# Side-chain preferences of a nanobody against a DUF2508 protein

The site on this DUF2508 domain-containing protein from Bacillales mixes nonpolar side chains with charges of both signs, across helices and an adjoining loop. A binder must cover the nonpolar surface without leaving buried charges unpaired. All structures and binding effects described here are computed, and none is measured in the laboratory.

Target: MGKKQKIRKKEEERLYQLISRQKEKCQRQEELLAKSIDPSDEVLTQMKMEEAKYRFLLREARRLKKQI

Starting nanobody: QLQLVESGGGLVQAGGSLRLSCTASGRALRMGWFRQGPGKEREFVASITLFEGDTYYADSVKGRFTISRDNAKNTLYLQMNSLKSEDTAVYYCAKIGRDAFDARVIPAGDADVWGKGTRVTVSS

The two are predicted to dock like this:
């Protein structure tokens, strides 16, 4: 395995670690939302932001998989 | 744990209408309806997203069924018009998992939480 391929593999592994951490954060927020009948606009806005981050990371992973 | 309770099922003549309700104990990012007809696997019917309010429908129900929600009541609805005998099924309310976020048609394996179902029978 060449040096550039080892670097790309490490970058891919870091991306999957970021995805895993962001997924857990979003899941915790989702669990709180599932118990909440009337969440505040601040809570909903924060959750929407964290979901957007998660979806962005998933799109980046699909893009890297397609290039590899 | 999110709890989902369906209601509104029953017997209806072909061409008729029926509205299903699903009361939720909280909110979810994407919720929907699935159905299981006699001798068939559970299939996607419709879904709606929390933030965008985007709706998606199986081709077999498009134009006849409408999904909606009332956030103040934490209630999901399925308005079913122009009912056909093929619509006979047990209808399930479901929470759709986050990994299906960009899918238009959702396999049943991507639902995380299910209600117990409500039976709809369409007579000819």
């Amino acid at each position: 395995m060449g040096k550039k391929q080892k670097i790309r593999k490490k970058e891919e592994e870091r991306l999957y670690q970021l995805i895993s951490r962001q997924k857990e954060k979003c899941q915790r927020q989702e669990e709180l939302l599932a118990k909440s009948i009337d969440p505040s606009d601040e809570v909903l806005t924060q959750m929407k932001m964290e979901e957007a981050k998660y979806r962005f990371l998933l799109r980046e992973a699909r893009r890297l998989k397609k290039q590899i | 744990q999110l709890q989902l309770v369906e209601s509104g099922g029953g017997l209806v003549q072909a061409g008729g209408s029926l509205r299903l309700s699903c009361t939720a104990s909280g909110r979810a990012l994407r919720m929907g309806w699935f159905r299981q007809g006699p001798g068939k696997e559970r299939e996607f019917v419709a879904s709606i997203t929390l933030f965008e309010g985007d709706t998606y429908y199986a081709d077999s129900v498009k134009g006849r069924f409408t999904i909606s929600r009332d956030n103040a009541k934490n209630t999901l609805y399925l308005q079913m018009n122009s009912l056909k005998s093929e619509d006979t099924a047990v209808y399930y309310c479901a929470k759709i998992g986050r990994d299906a976020f960009d899918a238009r048609v959702i396999p049943a394996g991507d639902a995380d939480v299910w209600g117990k179902g409500t039976r709809v029978t369409v007579s000819s």

Numbering is sequential along each chain and follows no antibody scheme. Each step compares a variant with the current lead, initially the starting nanobody.

## Step 1: F51→I + F101→M

With F51→I + F101→M, the nanobody is predicted to bind far more loosely. In the lead, binder F51 rests against target L44, M47 and K48, and binder F101 against target R55 and L58. The variant cannot be placed reliably, so lost aromatic packing is only a plausible cause. Neither mutation is kept.

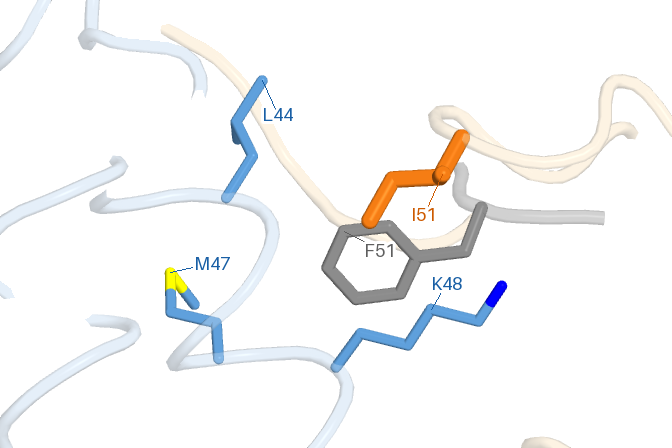
Binder F51→I, with the old side chain in gray, the new one in orange, and target L44, M47 and K48 in blue. Only one of the repeated predictions is pictured each time, with dashes for its possible hydrogen bonds; the discussion ignores those that don't recur across predictions.

## Step 2: R27→Y + R98→N

Versus the current lead, the R27→Y + R98→N variant is expected to be much the weaker binder. Binder R27 hydrogen-bonds to the target backbone at L33 and I37, while binder R98 forms salt bridges with target E30 and E51. Both positive charges go, but the variant's pose is too uncertain to show which change matters. The lead stands.

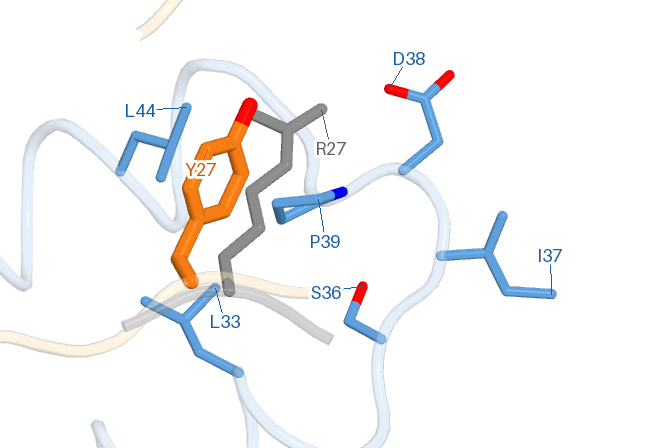
Binder R27→Y beside target L33, I37, D38 and P39.

## Step 3: G26→P + F101→W

The change G26→P + F101→W loosens the predicted hold on the target. Binder G26 only grazes target L33, A34 and S36. Proline may constrain the backbone there, and tryptophan may fit poorly where binder F101 meets target R55 and L58. No dependable pose supports either idea, and the pair is dropped.

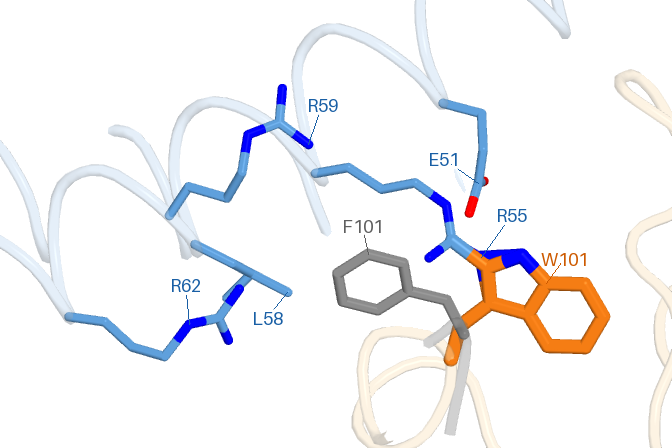
Binder F101→W near target R55, L58 and R62.

## Step 4: R98→L + D99→N

Assessed for target binding, the R98→L + D99→N variant is computed to bind more strongly than the lead. Binder L98 gives up arginine's salt bridges, keeps its packing against target K23, C26 and Y54, and adds packing on Q27 and E30 and a backbone hydrogen bond to Y54. Binder N99 hydrogen-bonds to target K23 in place of a salt bridge.

Elsewhere, binder R27 gains a salt bridge with target D38, while binder E52 loses one with target R55. Nonpolar coverage at position 98 may be worth more than ion pairs, which are costly to strip of water, although neither mutation is isolated. Both carry forward.

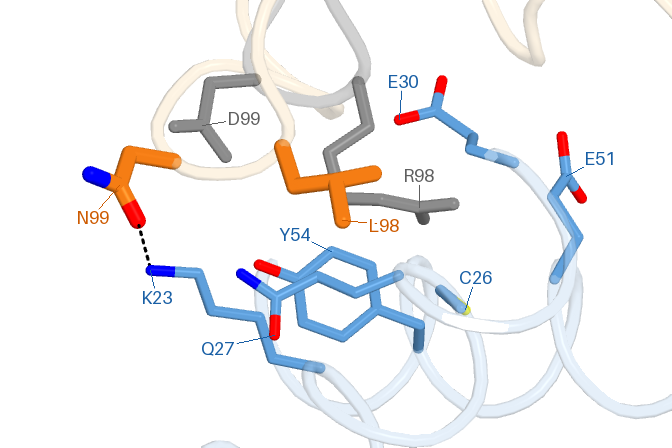
Binder R98→L + D99→N with target K23, C26, Q27, E30, E51 and Y54.

## Step 5: T49→S + A100→G

Following T49→S + A100→G, the modelled complex shows impaired binding. Neither original residue touches the target consistently, and binder S49 merely brushes target E51 and R55. The contacts do not explain the loss, though glycine may make the loop more flexible. The lead is unchanged.

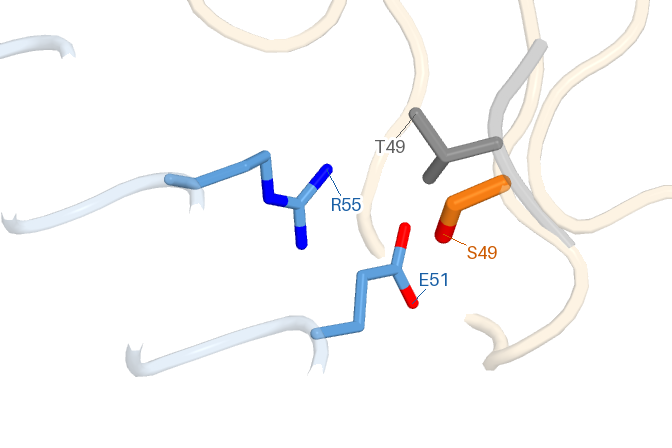
Binder T49→S near target E51 and R55.

## Step 6: R27→Y + L98→I

With R27→Y + L98→I, predicted binding is much looser. Binder Y27 retains the backbone bond with target L33 and lies against I37 and P39, but loses the D38 salt bridge and the hydrogen bond to I37. Binder I98 loses packing on target E30 and the backbone bond to Y54. Either set of losses could be responsible, and both mutations are discarded.

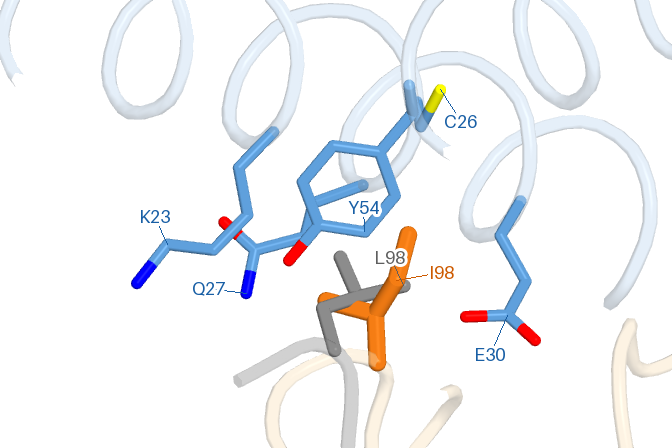
Binder L98→I against target K23, C26, Q27, E30 and Y54.

## Step 7: R27→I + L29→Q

Against the current lead, R27→I + L29→Q gives a far weaker predicted binder. Binder I27 still touches target L33 but makes none of arginine's polar contacts. Binder Q29 keeps its contacts with target E30 and lets go of L33. Both mutations plausibly weaken the grip around the target loop, and neither is retained.

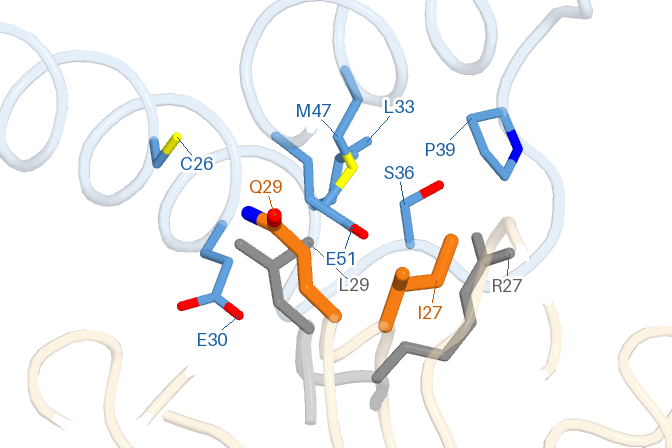
Binder R27→I + L29→Q near target E30, L33 and P39.

## Step 8: R27→S + D102→F

The change R27→S + D102→F makes the computed hold looser. Binder S27 forms backbone bonds with target L33 and A34, but the links to I37 and D38 disappear. Binder F102 still meets target L58 yet cannot replace aspartate's salt bridge with R62. The missing ion pairs may explain the decline. The lead stays.

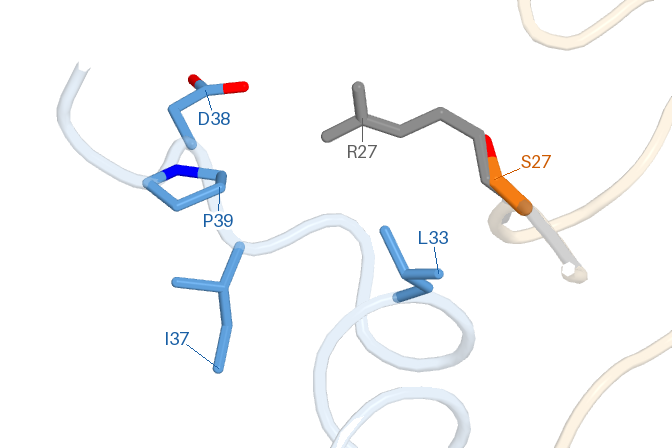
Binder R27→S beside target L33, I37, D38 and P39.

## Step 9: T49→I + L98→R

The T49→I + L98→R variant is modelled as binding far less strongly than the lead. Binder position 49 has no lasting target contact before or after. Binder R98 recovers salt bridges with target E30 and E51, but loses packing on Q27 and E30, and binder R27 parts from target D38. This agrees with a preference for leucine at position 98, though isoleucine at 49 could contribute indirectly. The variant is set aside.

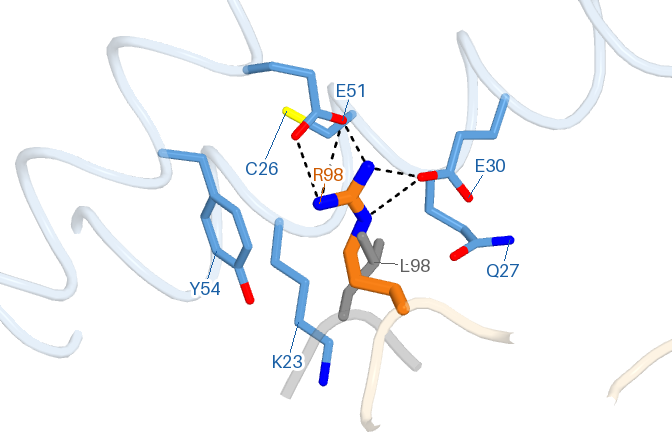
Binder L98→R with target Q27, E30, E51 and Y54.

## Step 10: R27→H + L98→Y

Following R27→H + L98→Y, predicted binding is severely impaired. Histidine is shorter than arginine and usually neutral, so it may pair poorly with target D38. Tyrosine may be too bulky for leucine's place beside target C26 and Y54. Without a reliable pose these remain conjectures, and the lead stands.

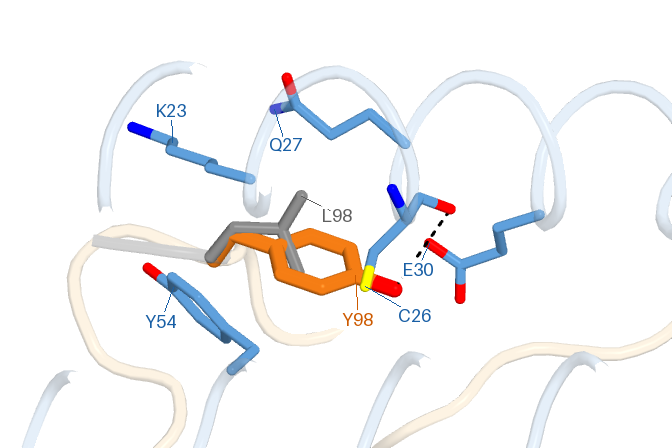
Binder L98→Y near target K23, C26, Q27, E30 and Y54.

## Step 11: T49→E + Y56→D

With T49→E + Y56→D, the nanobody is expected to bind far more loosely. Binder T49 has no steady partner on the target, and binder Y56 only skims target R55, so direct contacts explain little. Two added carboxylates might repel target E51 or unsettle the nanobody, but the variant's placement is uncertain. Neither is kept.

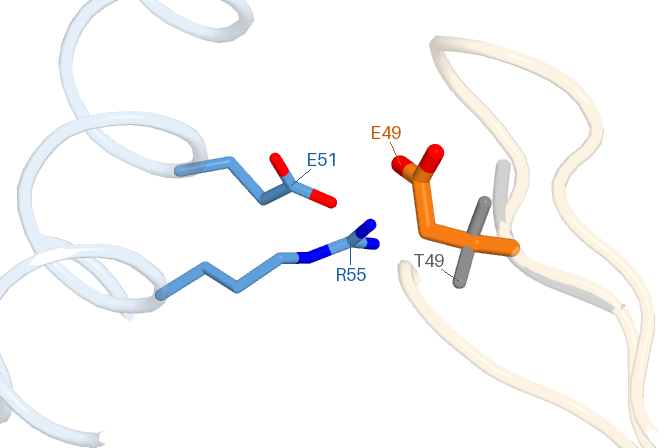
Binder T49→E, overlaid on the lead's pose, near target E51 and R55.

## Step 12: L29→A + F51→Y

Versus the current lead, L29→A + F51→Y is the weaker predicted binder. Binder A29 keeps its backbone bond to target E30 but no longer packs against E30 or L33. Binder Y51 preserves phenylalanine's contacts with target L44, M47, K48 and E51. The shortened side chain at 29 seems the likelier cause, though nearby salt bridges also shift. The pair is dropped.

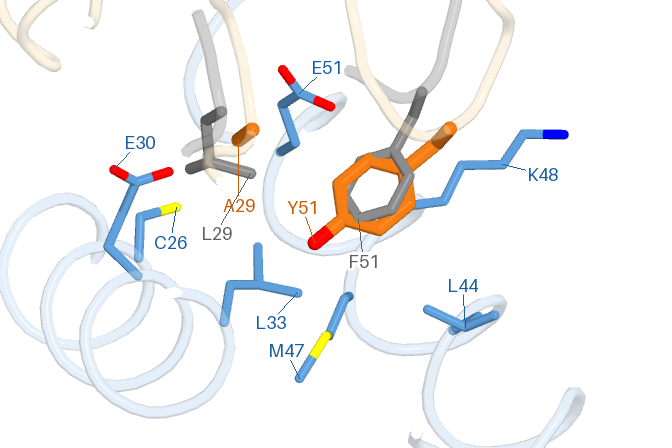
Binder L29→A + F51→Y with target E30, L33, L44, M47 and K48.

## Step 13: T49→E + F51→W

The change T49→E + F51→W loosens the modelled hold. Binder W51 adds contact with target L33 and a hydrogen bond to target E51. Binder E49 pairs with target R55 but sits near the negative target E51, and binder D54 loses its own bridge to R55. These costs may outweigh the added contacts. The lead is unchanged.

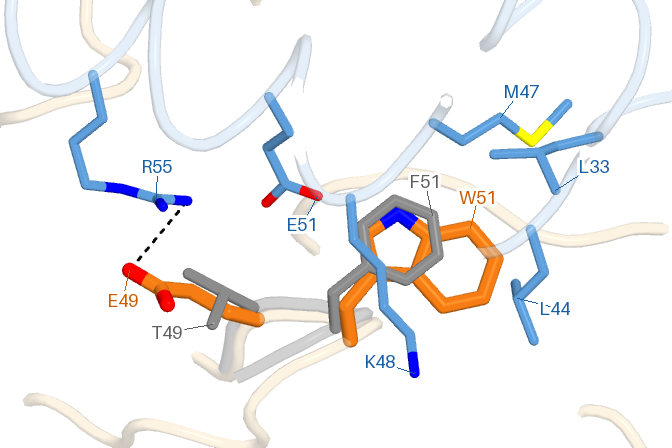
Binder T49→E + F51→W near target L33, M47, E51 and R55.

## Step 14: T49→Q + F51→D

The T49→Q + F51→D variant is computed to bind much less strongly than the lead. Binder Q49 scarcely reaches target R55. Binder D51 gains a salt bridge with R55, but abandons target L44 and M47 and brings its charge close to target E51. A small carboxylate seems a poor substitute for a ring on this nonpolar patch. Both mutations are discarded.

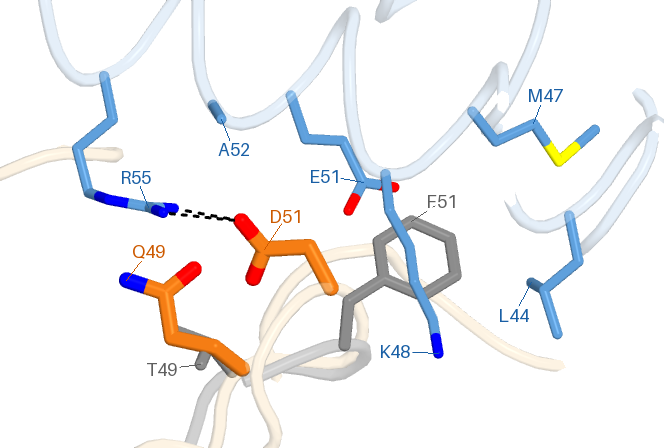
Binder T49→Q + F51→D with target L44, M47, E51 and R55.

## Step 15: N99→Q + F101→M

Following N99→Q + F101→M, the complex shows improved predicted binding. Binder Q99 loses the hydrogen bond to target K23 and only grazes Y54 and L58. Binder M101 covers target E51, Y54 and R55 as phenylalanine does, while binder L29 gains contact with target E51. These small shifts offer no clear explanation. The variant becomes the current lead.

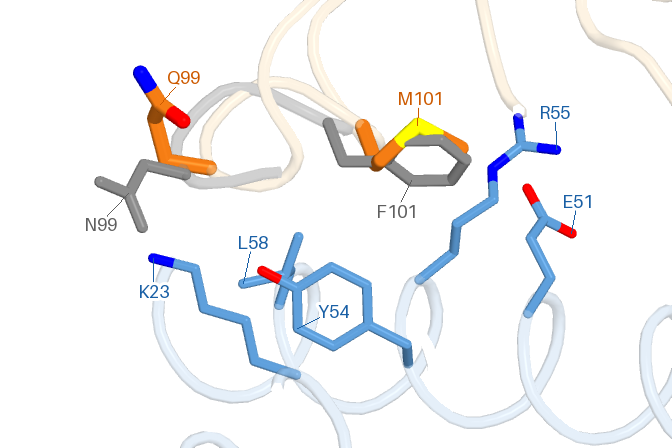
Binder N99→Q + F101→M near target K23, E51, Y54, R55 and L58.

## Step 16: R30→Q + M101→F

With R30→Q + M101→F, the nanobody is predicted to bind more tightly. Binder position 30 touches target E30 only lightly in either form. The restored binder F101 adds packing on target L58 and a backbone hydrogen bond to R62, and binder E52 replaces D54 as the salt-bridge partner of target R55. Because the exchange at 101 accompanies a gain in both directions, it cannot be credited alone. Both mutations carry forward.

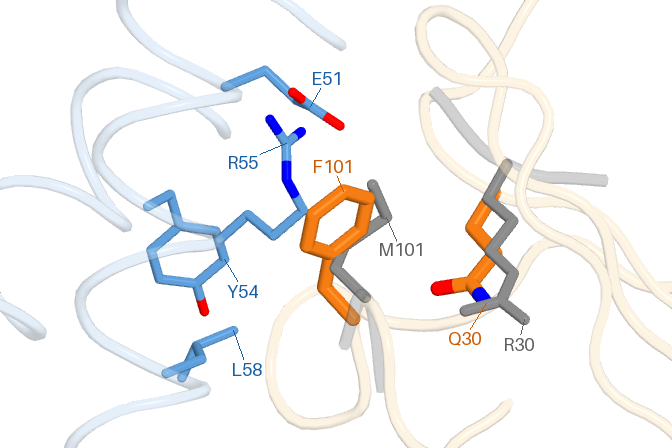
Binder R30→Q + M101→F with target E51, Y54, R55 and L58.

## Step 17: L98→I + D102→Y

Versus the current lead, L98→I + D102→Y is expected to be a far weaker binder. Binder I98 again loses contact with target E30, perhaps because it branches closer to the backbone. Binder Y102 reaches target E51 and L58 but forfeits aspartate's salt bridge with R59 and backbone bond to R62. Either could be costly, and neither mutation is kept.

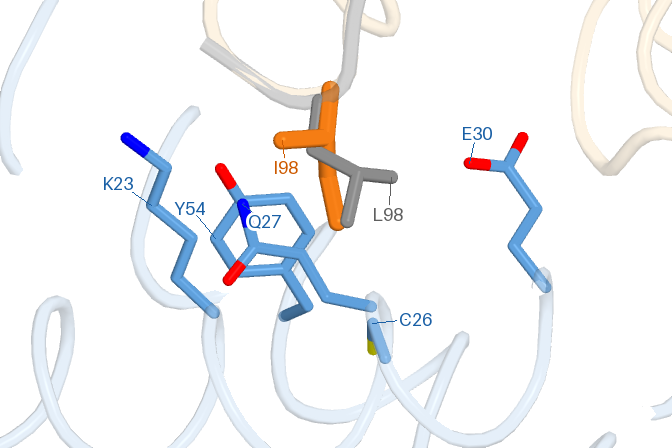
Binder L98→I beside target K23, C26, Q27, E30 and Y54.

## R30→Q + R98→L + D99→Q and what the target wants

The step 16 design ranks highest in the series, with far better predicted binding than the start and a confidently modelled interface.

Final nanobody: QLQLVESGGGLVQAGGSLRLSCTASGRALQMGWFRQGPGKEREFVASITLFEGDTYYADSVKGRFTISRDNAKNTLYLQMNSLKSEDTAVYYCAKIGLQAFDARVIPAGDADVWGKGTRVTVSS

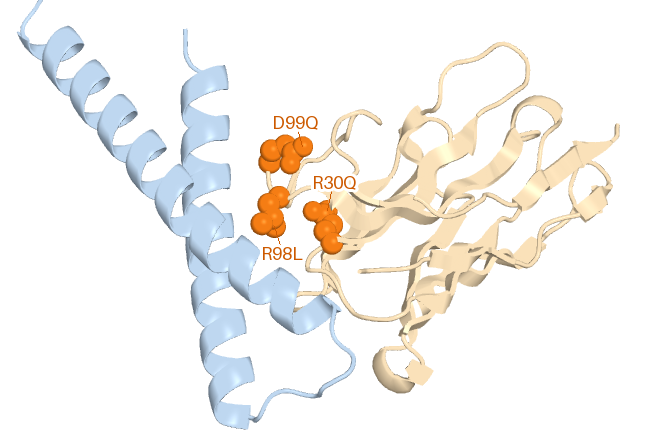
The final complex, with the target in pale blue, the binder in pale orange and the side chains that differ from the start as orange spheres.

Since mutations come in pairs, single-position preferences are inferences. The predictions favor a nonpolar core: binder L98 against target K23, C26, Q27, E30 and Y54, binder L29 over target E30 and L33, and binder F51 by target M47 and K48. Binder position 101 covers target Y54 and R55 with either phenylalanine or methionine.

Around this core, they favor complementary charges: binder R27 with target D38, binder D102 with target R59 or R62, and the unvaried binder K95 with target E30. Glutamine is compatible with the marginal binder positions 30 and 99.

The predictions disfavor variants that replace binder R27 or D102, shorten L29 or make it polar, put isoleucine, arginine or tyrosine at 98, or introduce acids at 49 or 51 near target E51. Salt bridges appear most useful where they leave the nonpolar packing intact.